A phenylalanine set in a loop, with charged and polar side chains nearby, is the landmark of this site on the L-cystine import ATP-binding protein TcyN. Against it lay a 70-residue helical minibinder, which was mutated in rounds. Each round was built on, and compared with, the best design so far, called the template. All structures and outcomes here were predicted by computer, and none has been tested by experiment.

Target sequence: MLELKNIKLSYGSTQILNGVDLSVKRGDVVSIIGPSGTGKTTLLKCINYLVKPASGTIAFDKIKMDYQQADKNAIQAIRLRTAMVFQQFNVFKNMTVIQNVMDPLVVVQRKSKDEARAIAKQELERVGLSDKLDNYPSQLSGGQLQRTGIARALAVKPDVMLFDEPTSSLDPELVGEVLKVIKDVTSSGITSLLVTHEMQFAKNISNRIVFMDRGVVAADGSPAEIFESPSNPRLAQFLSSEHSLQ

Starting binder: DEEERREELYARMAEVLRESRREDGEFEISQGIIDQFLMLFRYFGINVDEETAERYVKRVKRDLEEEEER

Folding the sequences together gives this model.
């Protein structure tokens, strides 16, 4: 379904991605873990072309693109098939909850407002926000804001969901409600990539764990291989450090 | 048409910054704001990288600051 080859990116003299190779099968739920600053979020942003890699290739089913030879049609085709849930919610404060979810349907997909509203209402009901449709973001908890972002991402019916630390900005009491929605979404069979610090959650929902270190994929395996039998010394060290933060 | 979409894009970007205004009147440039600009560029079919989006945040910030000084 998705294949990244030799993805490289630098900001100035600092190399963020140092040759990332990653293959994702349809229906995979991949959790990406690793130390802060190793490029996990940047990698997700490259897939959705929110960030342009300096080099490498992406294949998305039959769509193939070399990032050094940007192809506007390939970029658009991949963007239309992927949707991202951001750490900082990224809901537009001047729009209601339902308007935020309708927005990509109207602006990108050119749907009528009536059709967009029906779809948005269905997705907001799915994430448990049917009583907040006409509220503005200032009236919502962080958990409700994130569920709005998840509904917005689902509304465009993407082939791949990209979750960028979806609970990291939440008060602890709100984390569970968002994780429950993500579990429901990923259990539906949609291909998902998740950058998270929630290790037990990643273990429970994922069929693959990818450990990034120093801008590369340093380990890639089942939850059992990664969490229970780590063969990579830096992975083992990382997991020991994360247990101390529980 | 395309000119109308560009005007719409700019209006959306300006609103993002207006809503980011801190109590001291300063517009905060954060990763969240940059990400919203990236998302808006994506919505309007414009392919920019994060560094370019940050430059646009700074440009719109400067435009809004000049507008208020008049």
């Amino acid at each position: 379904m998705l294949e990244l080859k030799n993805i490289k990116l630098s900001y100035g003299s600092t190399q963020i991605l140092n040759g990332v190779d990653l293959s994702v099968k349809r229906g995979d739920v991949v959790s990406i873990i690793g130390p802060s600053g190793t490029g996990k979020t940047t990698l997700l942003k490259c897939i959705n072309y929110l960030v342009k890699p300096a080099s490498g290739t992406i294949a998305f089913d039959k769509i193939k693109m070399d990032y050094q030879q940007a192809d506007k049609n390939a970029i658009q085709a991949i963007r239309l098939r992927t949707a991202m849930v951001f750490q900082q919610f990224n809901v537009f404060k001047n729009m209601t909850v339902i308007q935020n979810v309708m927005d990509p349907l109207v602006v990108v997909q050119r749907k009528s407002k009536d059709e967009a509203r029906a779809i948005a209402k269905q997705e907001l009901e799915r994430v448990g926000l049917s009583d907040k449709l006409d509220n503005y973001p200032s009236q919502l908890s962080g958990g409700q804001l994130q569920r709005t972002g998840i509904a917005r991402a689902l509304a465009v019916k993407p082939d791949v969901m990209l979750f960028d630390e979806p609970t990291s900005s939440l008060d602890p009491e709100l984390v569970g409600e968002v994780l429950k929605v993500i579990k429901d979404v990923t259990s539906s069979g949609i291909t998902s990539l998740l950058v998270t610090h929630e290790m037990q959650f990643a273990k429970n929902i994922s069929n693959r764990i990818v450990f990034m270190d120093r801008g590369v994929v340093a380990a890639d395996g089942s939850p059992a291989e990664i969490f229970e039998s780590p063969s990579n010394p830096r992975l083992a060290q990382f997991l020991s450090s994360e247990h101390s933060l529980q | 048409d395309e000119e109308e979409r560009r005007e719409e894009l700019y209006a959306r970007m300006a609103e993002v910054l207006r809503e980011s205004r801190r109590e001291d009147g300063e517009f905060e440039i954060s990763q969240g704001i940059i990400d919203q600009f990236l998302m808006l560029f994506r919505y309007f079919g414009i392919n920019v990288d994060e560094e370019t989006a940050e430059r646009y945040v700074k440009r719109v910030k400067r435009d809004l600051e000049e507008e208020e000084e008049r």

The binder's first helix lay against the target's Phe92, Lys93, Asn94 and Asp103. Its second helix made most of the contacts, reaching from the target's Phe86 and Phe92 to Val107 and Arg79. The following loop and the start of the third helix met the target around Ile75 and Lys45.

## Round 1: Asp35, Gln36 and Glu50

The first mutations were Asp35 to Glu and Gln36 to Leu in the second helix, and Glu50 to Leu in the third. Asp35 and Glu50 both formed salt bridges with the target's Lys45, and they rested against its Phe86 and Val51, respectively. Gln36 lay on the target's Asn90.

The predicted effect on affinity was beneficial, and this design became the template. Glu35 kept the contacts of the shorter aspartate and added a hydrogen bond to the target's Asn90. Leu36 reached the target's Phe92 as well as Asn90, while Leu50 gave up the salt bridge and only grazed the surface. Covering an aromatic ring with leucine is a plausible source of the gain, though the mutations were not tested separately.

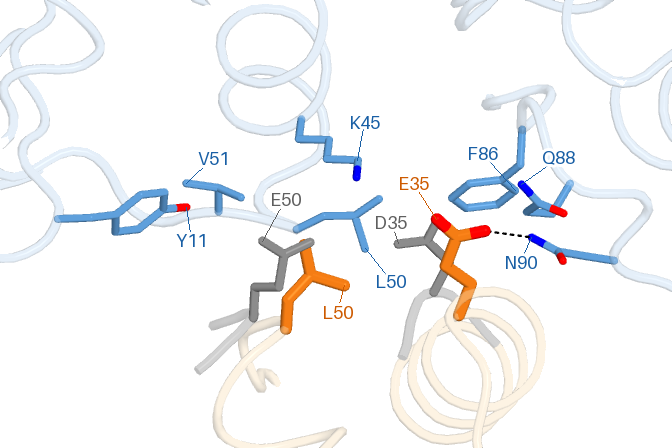
Asp35 to Glu and Glu50 to Leu near the target's Lys45, Val51, Phe86 and Asn90, with old side chains in gray, new ones in orange and target residues in blue. Only one of the repeated predictions is pictured each time, with dashes for its possible hydrogen bonds; some don't hold up in repeat predictions, and the text doesn't count them.

## Round 2: Glu35, Met39 and Arg42

Three second-helix mutations came together: Glu35 to Tyr, Met39 to Gln and Arg42 to Glu. Glu35 held the target's Lys45, Phe86 and Asn90, and Met39 sat against its Phe86, Phe92 and Arg152. Arg42 lay on the target's Leu50 and Arg79 and hydrogen-bonded to the backbone of its Tyr49.

If these mutations were made, binding would probably be severely compromised, so the template stayed. Tyr35 replaced the salt bridge to the target's Lys45 with a hydrogen bond. Gln39 hydrogen-bonded to the target's Arg152 but left Phe86, and Glu42 hardly reached Arg79, despite their opposite charges. Lost hydrophobic packing and the lost ion pair may both have contributed.

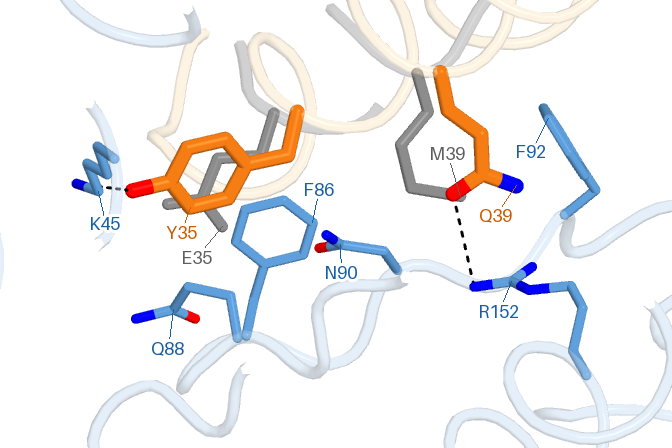
Glu35 to Tyr and Met39 to Gln, with the target's Lys45, Phe86, Asn90, Phe92 and Arg152.

## Round 3: Gly32 and Leu38

In the same helix, Gly32 was mutated to Asn and Leu38 to Met. The glycine made only glancing contact with the target's Gln88 and Asn90, and the leucine leaned on the target's Leu50.

Set against the template, this pair was predicted to bind better and was carried forward. Asn32 hydrogen-bonded to the target's Asn90 and to the backbone of its Phe89, while Met38 kept the leucine's contact. An amide suits a loop with exposed polar groups, so Asn32 is the likelier contributor, although it was never tried alone.

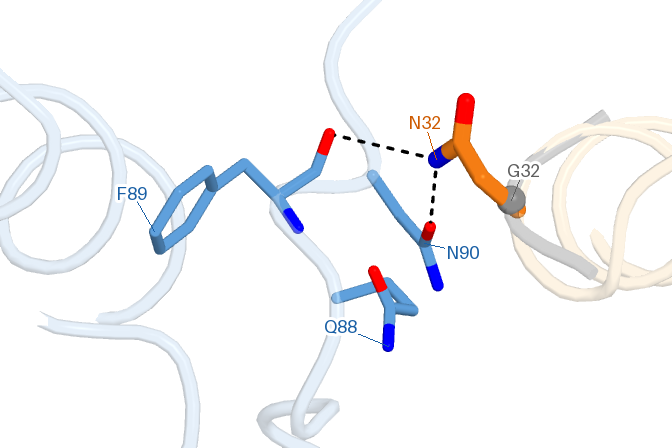
Gly32 to Asn beside the target's Gln88, Phe89 and Asn90.

## Round 4: Glu35 and Met39

Glu35 to Tyr was now paired with Met39 to Trp. In the current template, Glu35 touched the target's Phe86 and hydrogen-bonded to its Asn90, and Met39 rested on its Phe92.

The resulting complex was predicted to be far looser than the template's, and both mutations were dropped. The binder could not be placed with confidence, so there were no new contacts to interpret. Two bulky rings one helical turn apart may not fit where flexible side chains did.

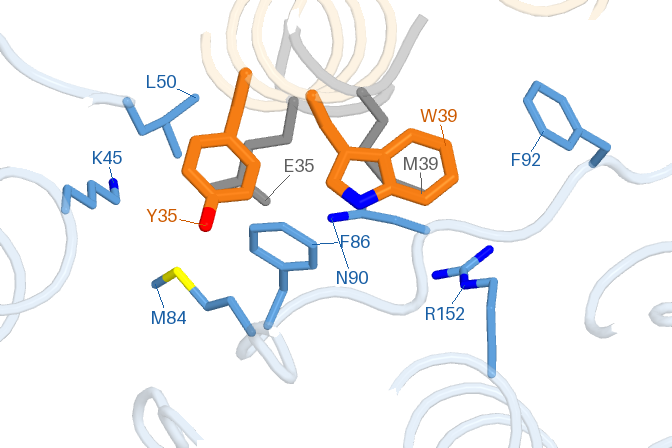
Met39 to Trp and Glu35 to Tyr, with the target's Phe86, Asn90, Phe92 and Arg152.

## Round 5: Arg12 and Glu15

The first helix received Arg12 to Ala and Glu15 to Asp. Arg12 formed a salt bridge with the target's Asp103, and Glu15 lay against its Asn94.

This binder was predicted to engage the target far less tightly than the template did, and it was set aside. Again no reliable binding arrangement emerged. Alanine cannot form a salt bridge, so the loss of that anchor is a reasonable suspect, but aspartate also favors helices less than glutamate does and may share the blame.

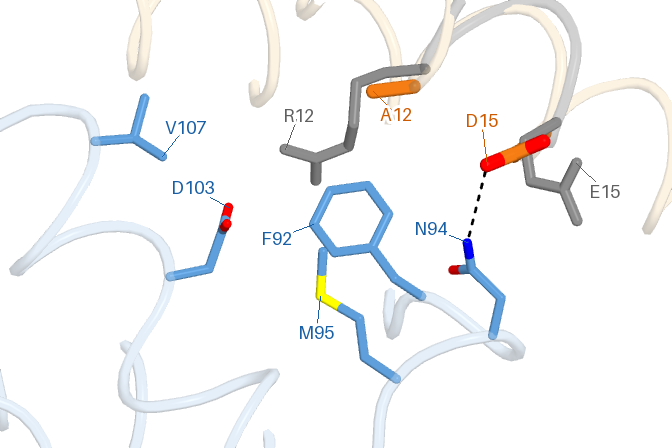
Arg12 to Ala and Glu15 to Asp, with the target's Phe92, Asn94 and Asp103.

## Round 6: Glu35 and Arg42

Glu35 to Tyr was combined with Arg42 to Lys. Glu35 still met the target's Phe86 and Asn90. Arg42 spread over the target's Asn48, Leu50 and Arg79, making hydrogen bonds but bringing its positive charge close to that of Arg79.

The expected effect on affinity was detrimental, and the template was kept. Tyr35 hydrogen-bonded to the target's Lys45 instead of Asn90, and the binder's Asn32 lost its bond to the backbone of the target's Phe89. Lys42 bonded to the backbone of the target's Arg79 and Thr82 but lost the arginine's packing. Every design with Tyr35 had fared worse, which suggests that the ring disturbs this polar patch, though it always came with other mutations.

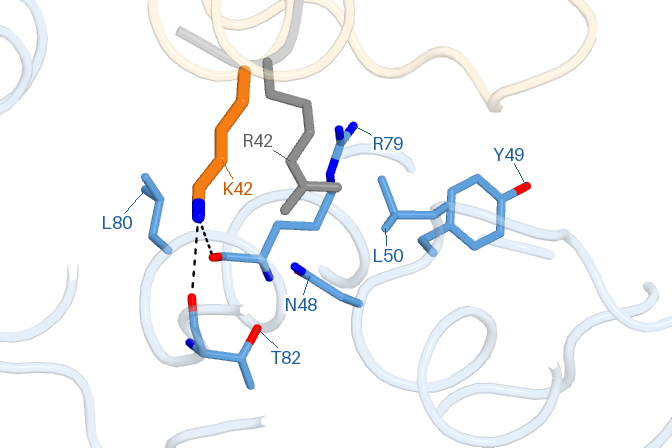
Arg42 to Lys near the target's Asn48, Leu50, Arg79 and Thr82.

## Round 7: Arg42

Arg42 to Ser was made alone. It removed the long, charged side chain that lay across the target's Asn48, Leu50 and Arg79.

With this mutation, binding was predicted to improve, and Ser42 joined the template. The serine only brushed the target's Gln76 and Arg79. However, the backbone of the binder's Val48 gained a hydrogen bond to that arginine, and the binder's Arg5 gained one to the backbone of the target's Val107. Removing bulk and like charge probably let the neighboring loop settle against the target. A residue with many contacts can still be a liability.

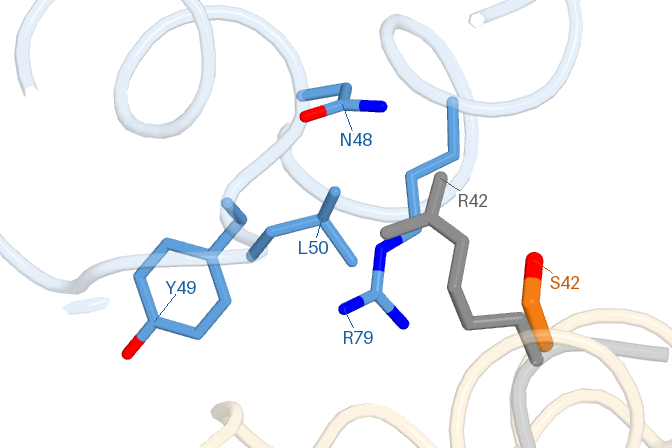
Arg42 to Ser, with the target's Asn48, Tyr49, Leu50 and Arg79.

## Round 8: Glu3

Glu3, near the start of the first helix, was mutated to Ala. It had no lasting contact with the target.

The prediction rated mutant and template as about equivalent, so Glu3 stayed. Ala3 was also out of contact, as the neutral result would suggest. The hydrogen bond from the binder's Arg5 to the target's Val107 disappeared, apparently at little cost.

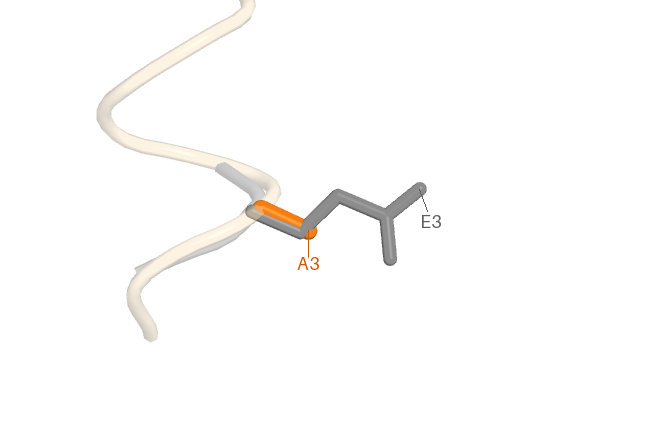
Glu3 to Ala, with no target residue near enough to be drawn.

## Round 9: Leu36 and Leu40

Leu36 to Ile and Leu40 to Phe altered neighboring turns of the second helix. Both leucines touched the target's Phe92, and Leu36 also covered its Asn90 and Val91.

The modelled complex was much looser than the template's, and the leucines were retained. Ile36 touched only the target's Asn90, Phe40 stayed on its Phe92, and the binder's Arg5 again lost its hydrogen bond. Isoleucine branches close to the backbone and may lack leucine's reach, while the larger Phe40 may have crowded the patch. Hydrophobicity alone did not seem to be enough.

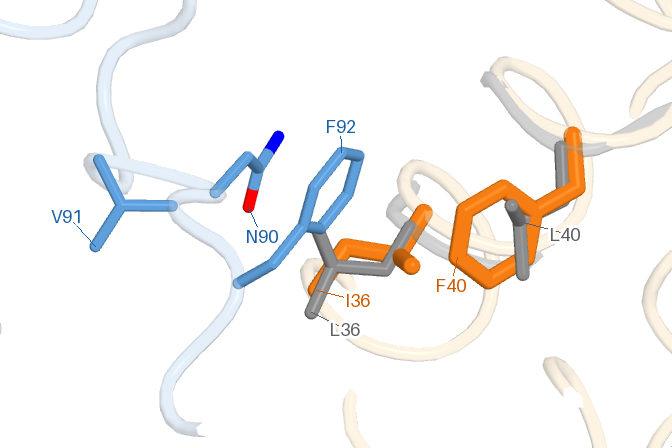
Leu36 to Ile and Leu40 to Phe against the target's Asn90, Val91 and Phe92.

## Round 10: Phe44, Ile46 and Asn47

Phe44 to Met, at the end of the second helix, came with Ile46 to Val and Asn47 to Leu in the loop. Phe44 sat on the target's Val107, and Ile46 skimmed its Arg79. Asn47 lay against the target's Ile75 and Arg79 and hydrogen-bonded to the latter.

This binder was expected to hold the target less tightly than the template did, and it was not kept. Met44 and Val46 kept their predecessors' contacts. Leu47 added packing against the target's Lys72 but lost the hydrogen bond to Arg79. That loss, or the loss of the ring at binder position 44, could explain the decline.

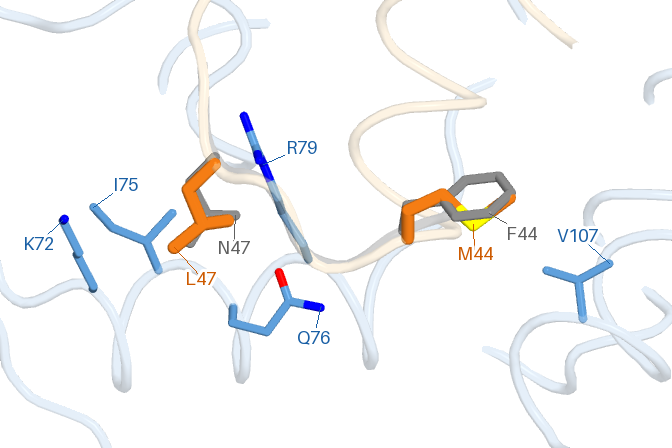
Asn47 to Leu and Phe44 to Met, with the target's Lys72, Ile75, Arg79 and Val107.

## Round 11: Phe44 and Asp49

Phe44 was mutated to Tyr, and Asp49 in the loop to Thr. Phe44 rested on the target's Val107, while Asp49 made only faint contact with its Tyr49, Leu50 and Lys52.

The computed effect on affinity was favorable, and the design became the new template. Tyr44 stayed on the target's Val107, and Thr49 settled against the target's Tyr49. The binder's Glu15 slipped off the target's Asn94. Threonine's methyl group may suit an aromatic neighbor better than a carboxylate does, but either mutation could account for the gain.

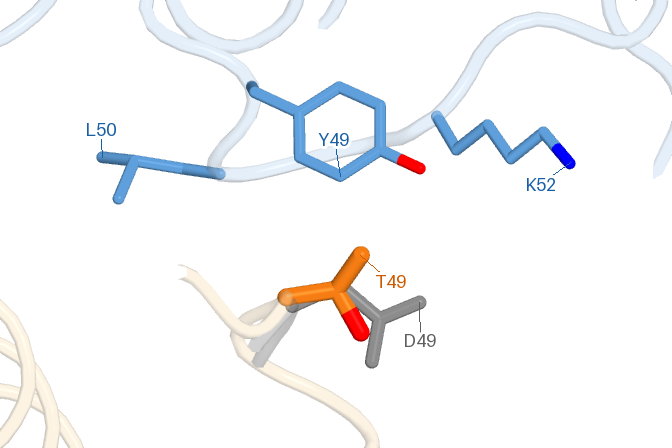
Asp49 to Thr beside the target's Tyr49, Leu50 and Lys52.

## Round 12: Tyr43 and Val48

Tyr43 to Trp in the second helix was paired with Val48 to Ala in the loop. Tyr43 nestled against the target's Asp103, Pro104 and Val108, and Val48 hydrogen-bonded through its backbone to the target's Arg79.

Were this pair introduced, binding would probably be little changed, so the template stood. Trp43 additionally reached the target's Phe92 and Arg152, and the binder's loop gained backbone hydrogen bonds to the target's Gln76 and Arg79. Meanwhile, the binder's Asn32 lost its bond to the target's Phe89, and Asn47 let go of the target's Arg79. Gains and losses may have cancelled.

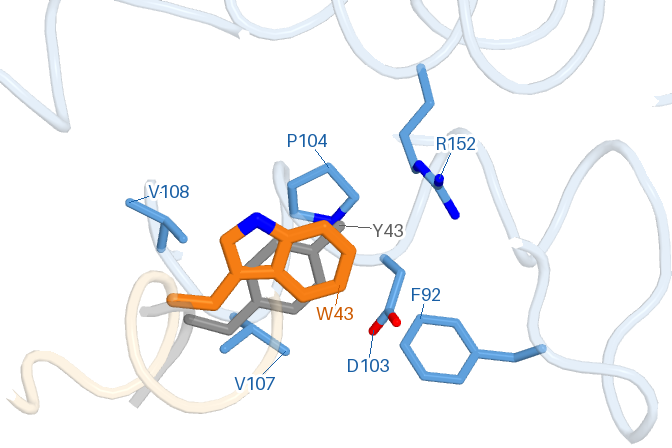
Tyr43 to Trp among the target's Phe92, Asp103, Pro104, Val108 and Arg152.

## Round 13: Glu19 and Tyr43

Tyr43 to Trp was next combined with Glu19 to Asn in the first helix. Glu19 lay against the target's Lys93, and Tyr43 against its Asp103, Pro104 and Val108.

Compared with the template, the design was predicted to be about equal, and it was not adopted. Asn19 kept the contact with the target's Lys93, so a negative charge seemed unnecessary there. Trp43 again made wider contacts while the binder's Asn32 lost its bond to the target's Phe89, hinting that the larger ring shifts the helix a little.

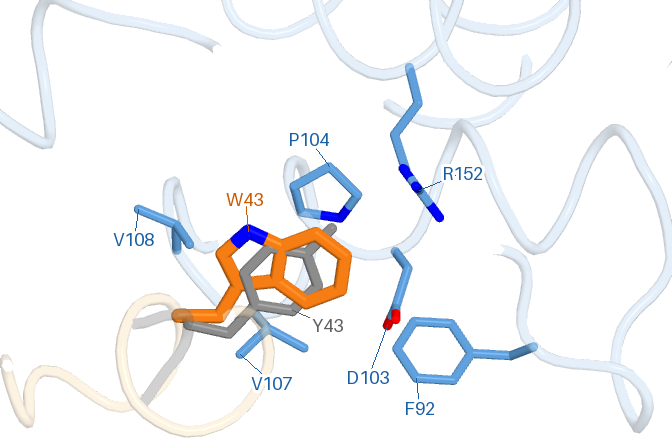
Tyr43 to Trp, with the target's Phe92, Asp103, Pro104, Val107 and Arg152.

## Round 14: Val48

Val48 to Ala was tested alone. The valine's contact with the target was its backbone hydrogen bond to Arg79.

The predicted complex was essentially no different in strength from the template's, and Val48 remained. Ala48 kept the bond, which needs no particular side chain. The backbones of the binder's Gly45 and Ile46 gained bonds to the target's Gln76 and Arg79, respectively, while the binder's Asn47 moved from those residues to the target's Lys72. The loop seemed to have alternative arrangements of similar worth.

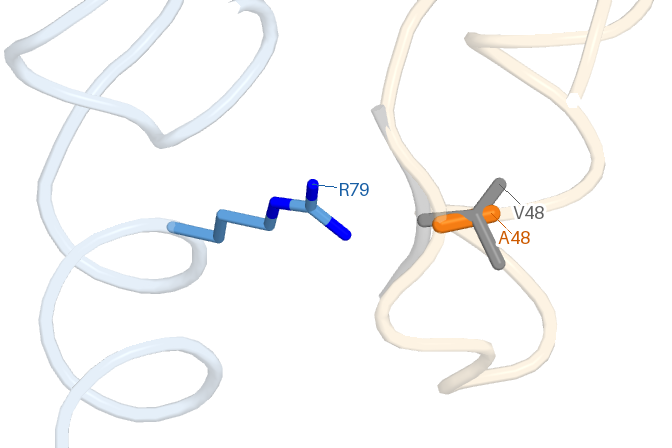
Val48 to Ala next to the target's Arg79.

## Round 15: Glu19, Tyr43 and Val48

Glu19 to Asn, Tyr43 to Trp and Val48 to Ala were made together. The original residues met the target at Lys93, around Pro104 and at Arg79, respectively.

This binder was predicted to engage the target about as tightly as the template, which stayed in place. The contacts shifted much as in round 12, with Asn19 still on the target's Lys93. Combining these tolerated mutations revealed no hidden benefit.

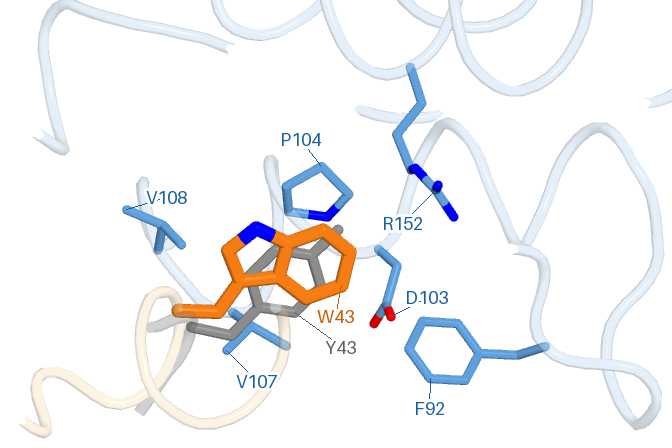
Tyr43 to Trp near the target's Phe92, Pro104, Val108 and Arg152.

## Round 16: Glu15, Val48 and Arg70

Val48 to Ala was joined by Glu15 to Gln and Arg70 to Gln. Val48 made its backbone bond to the target's Arg79, Glu15 only grazed the target's Asn94, and Arg70, the binder's final residue, had no steady contact.

No appreciable effect on affinity was expected, and the template was unchanged. Both glutamines remained peripheral, which probably explains their lack of effect. Ala48 kept its bond while the loop traded contacts much as before, and the binder's Asn32 lost its bond to the target's Phe89.

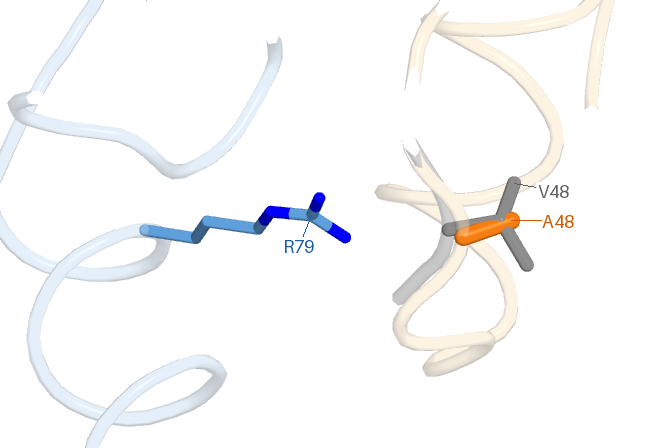
Val48 to Ala, shown with the target's Arg79.

## What the target wants

The best design was the template from round 11. It carried Asn32, Glu35, Leu36, Met38, Ser42, Tyr44, Thr49 and Leu50, had a confidently modelled interface, and was predicted to bind far better than the starting binder.

Final binder: DEEERREELYARMAEVLRESRREDGEFEISQNIIELFMMLFSYYGINVTLETAERYVKRVKRDLEEEEER

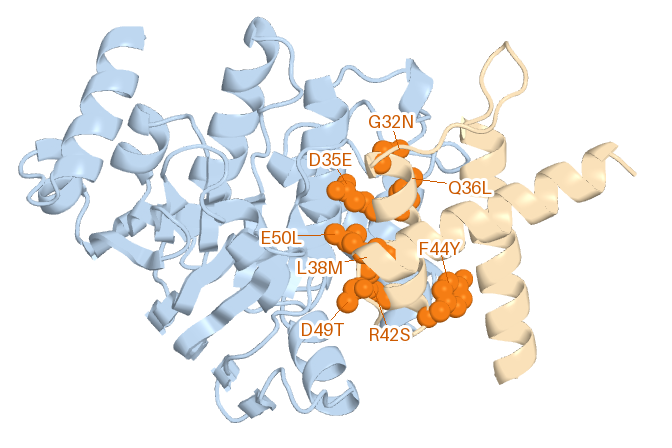
The final complex, with the target in pale blue, the binder in pale orange and the side chains that differ from the start as orange spheres.

The predictions favor a hydrophobic center, with the binder's Val16, Leu36, Met39 and Leu40 gathered around the target's Phe92. Beside it, they favor aromatic rings at binder positions 43 and 44, facing the target's Pro104, Val107 and Val108. Tyrosine and tryptophan served about equally at 43. At the other side, the binder's Met38, Thr49 and Leu50 covered the target's Tyr49 and Leu50.

Around that center, the favored binder has polar partners: Asn32 and Glu35 for the target's Asn90 loop, and Arg12 for its Asp103. The target's Arg79 appears best served by a small, neutral residue at binder position 42, with hydrogen bonds from Ser42, Asn47 and the loop backbone. Binder positions 3, 15, 19, 48 and 70 tolerated at least one substitution.

The clearest thing to avoid is arginine at binder position 42, next to the target's Arg79. The predictions also discourage tyrosine at 35, glutamine or tryptophan at 39, isoleucine at 36 with phenylalanine at 40, and giving up Arg12 or Asn47, although these warnings all rest on mutations made in combination.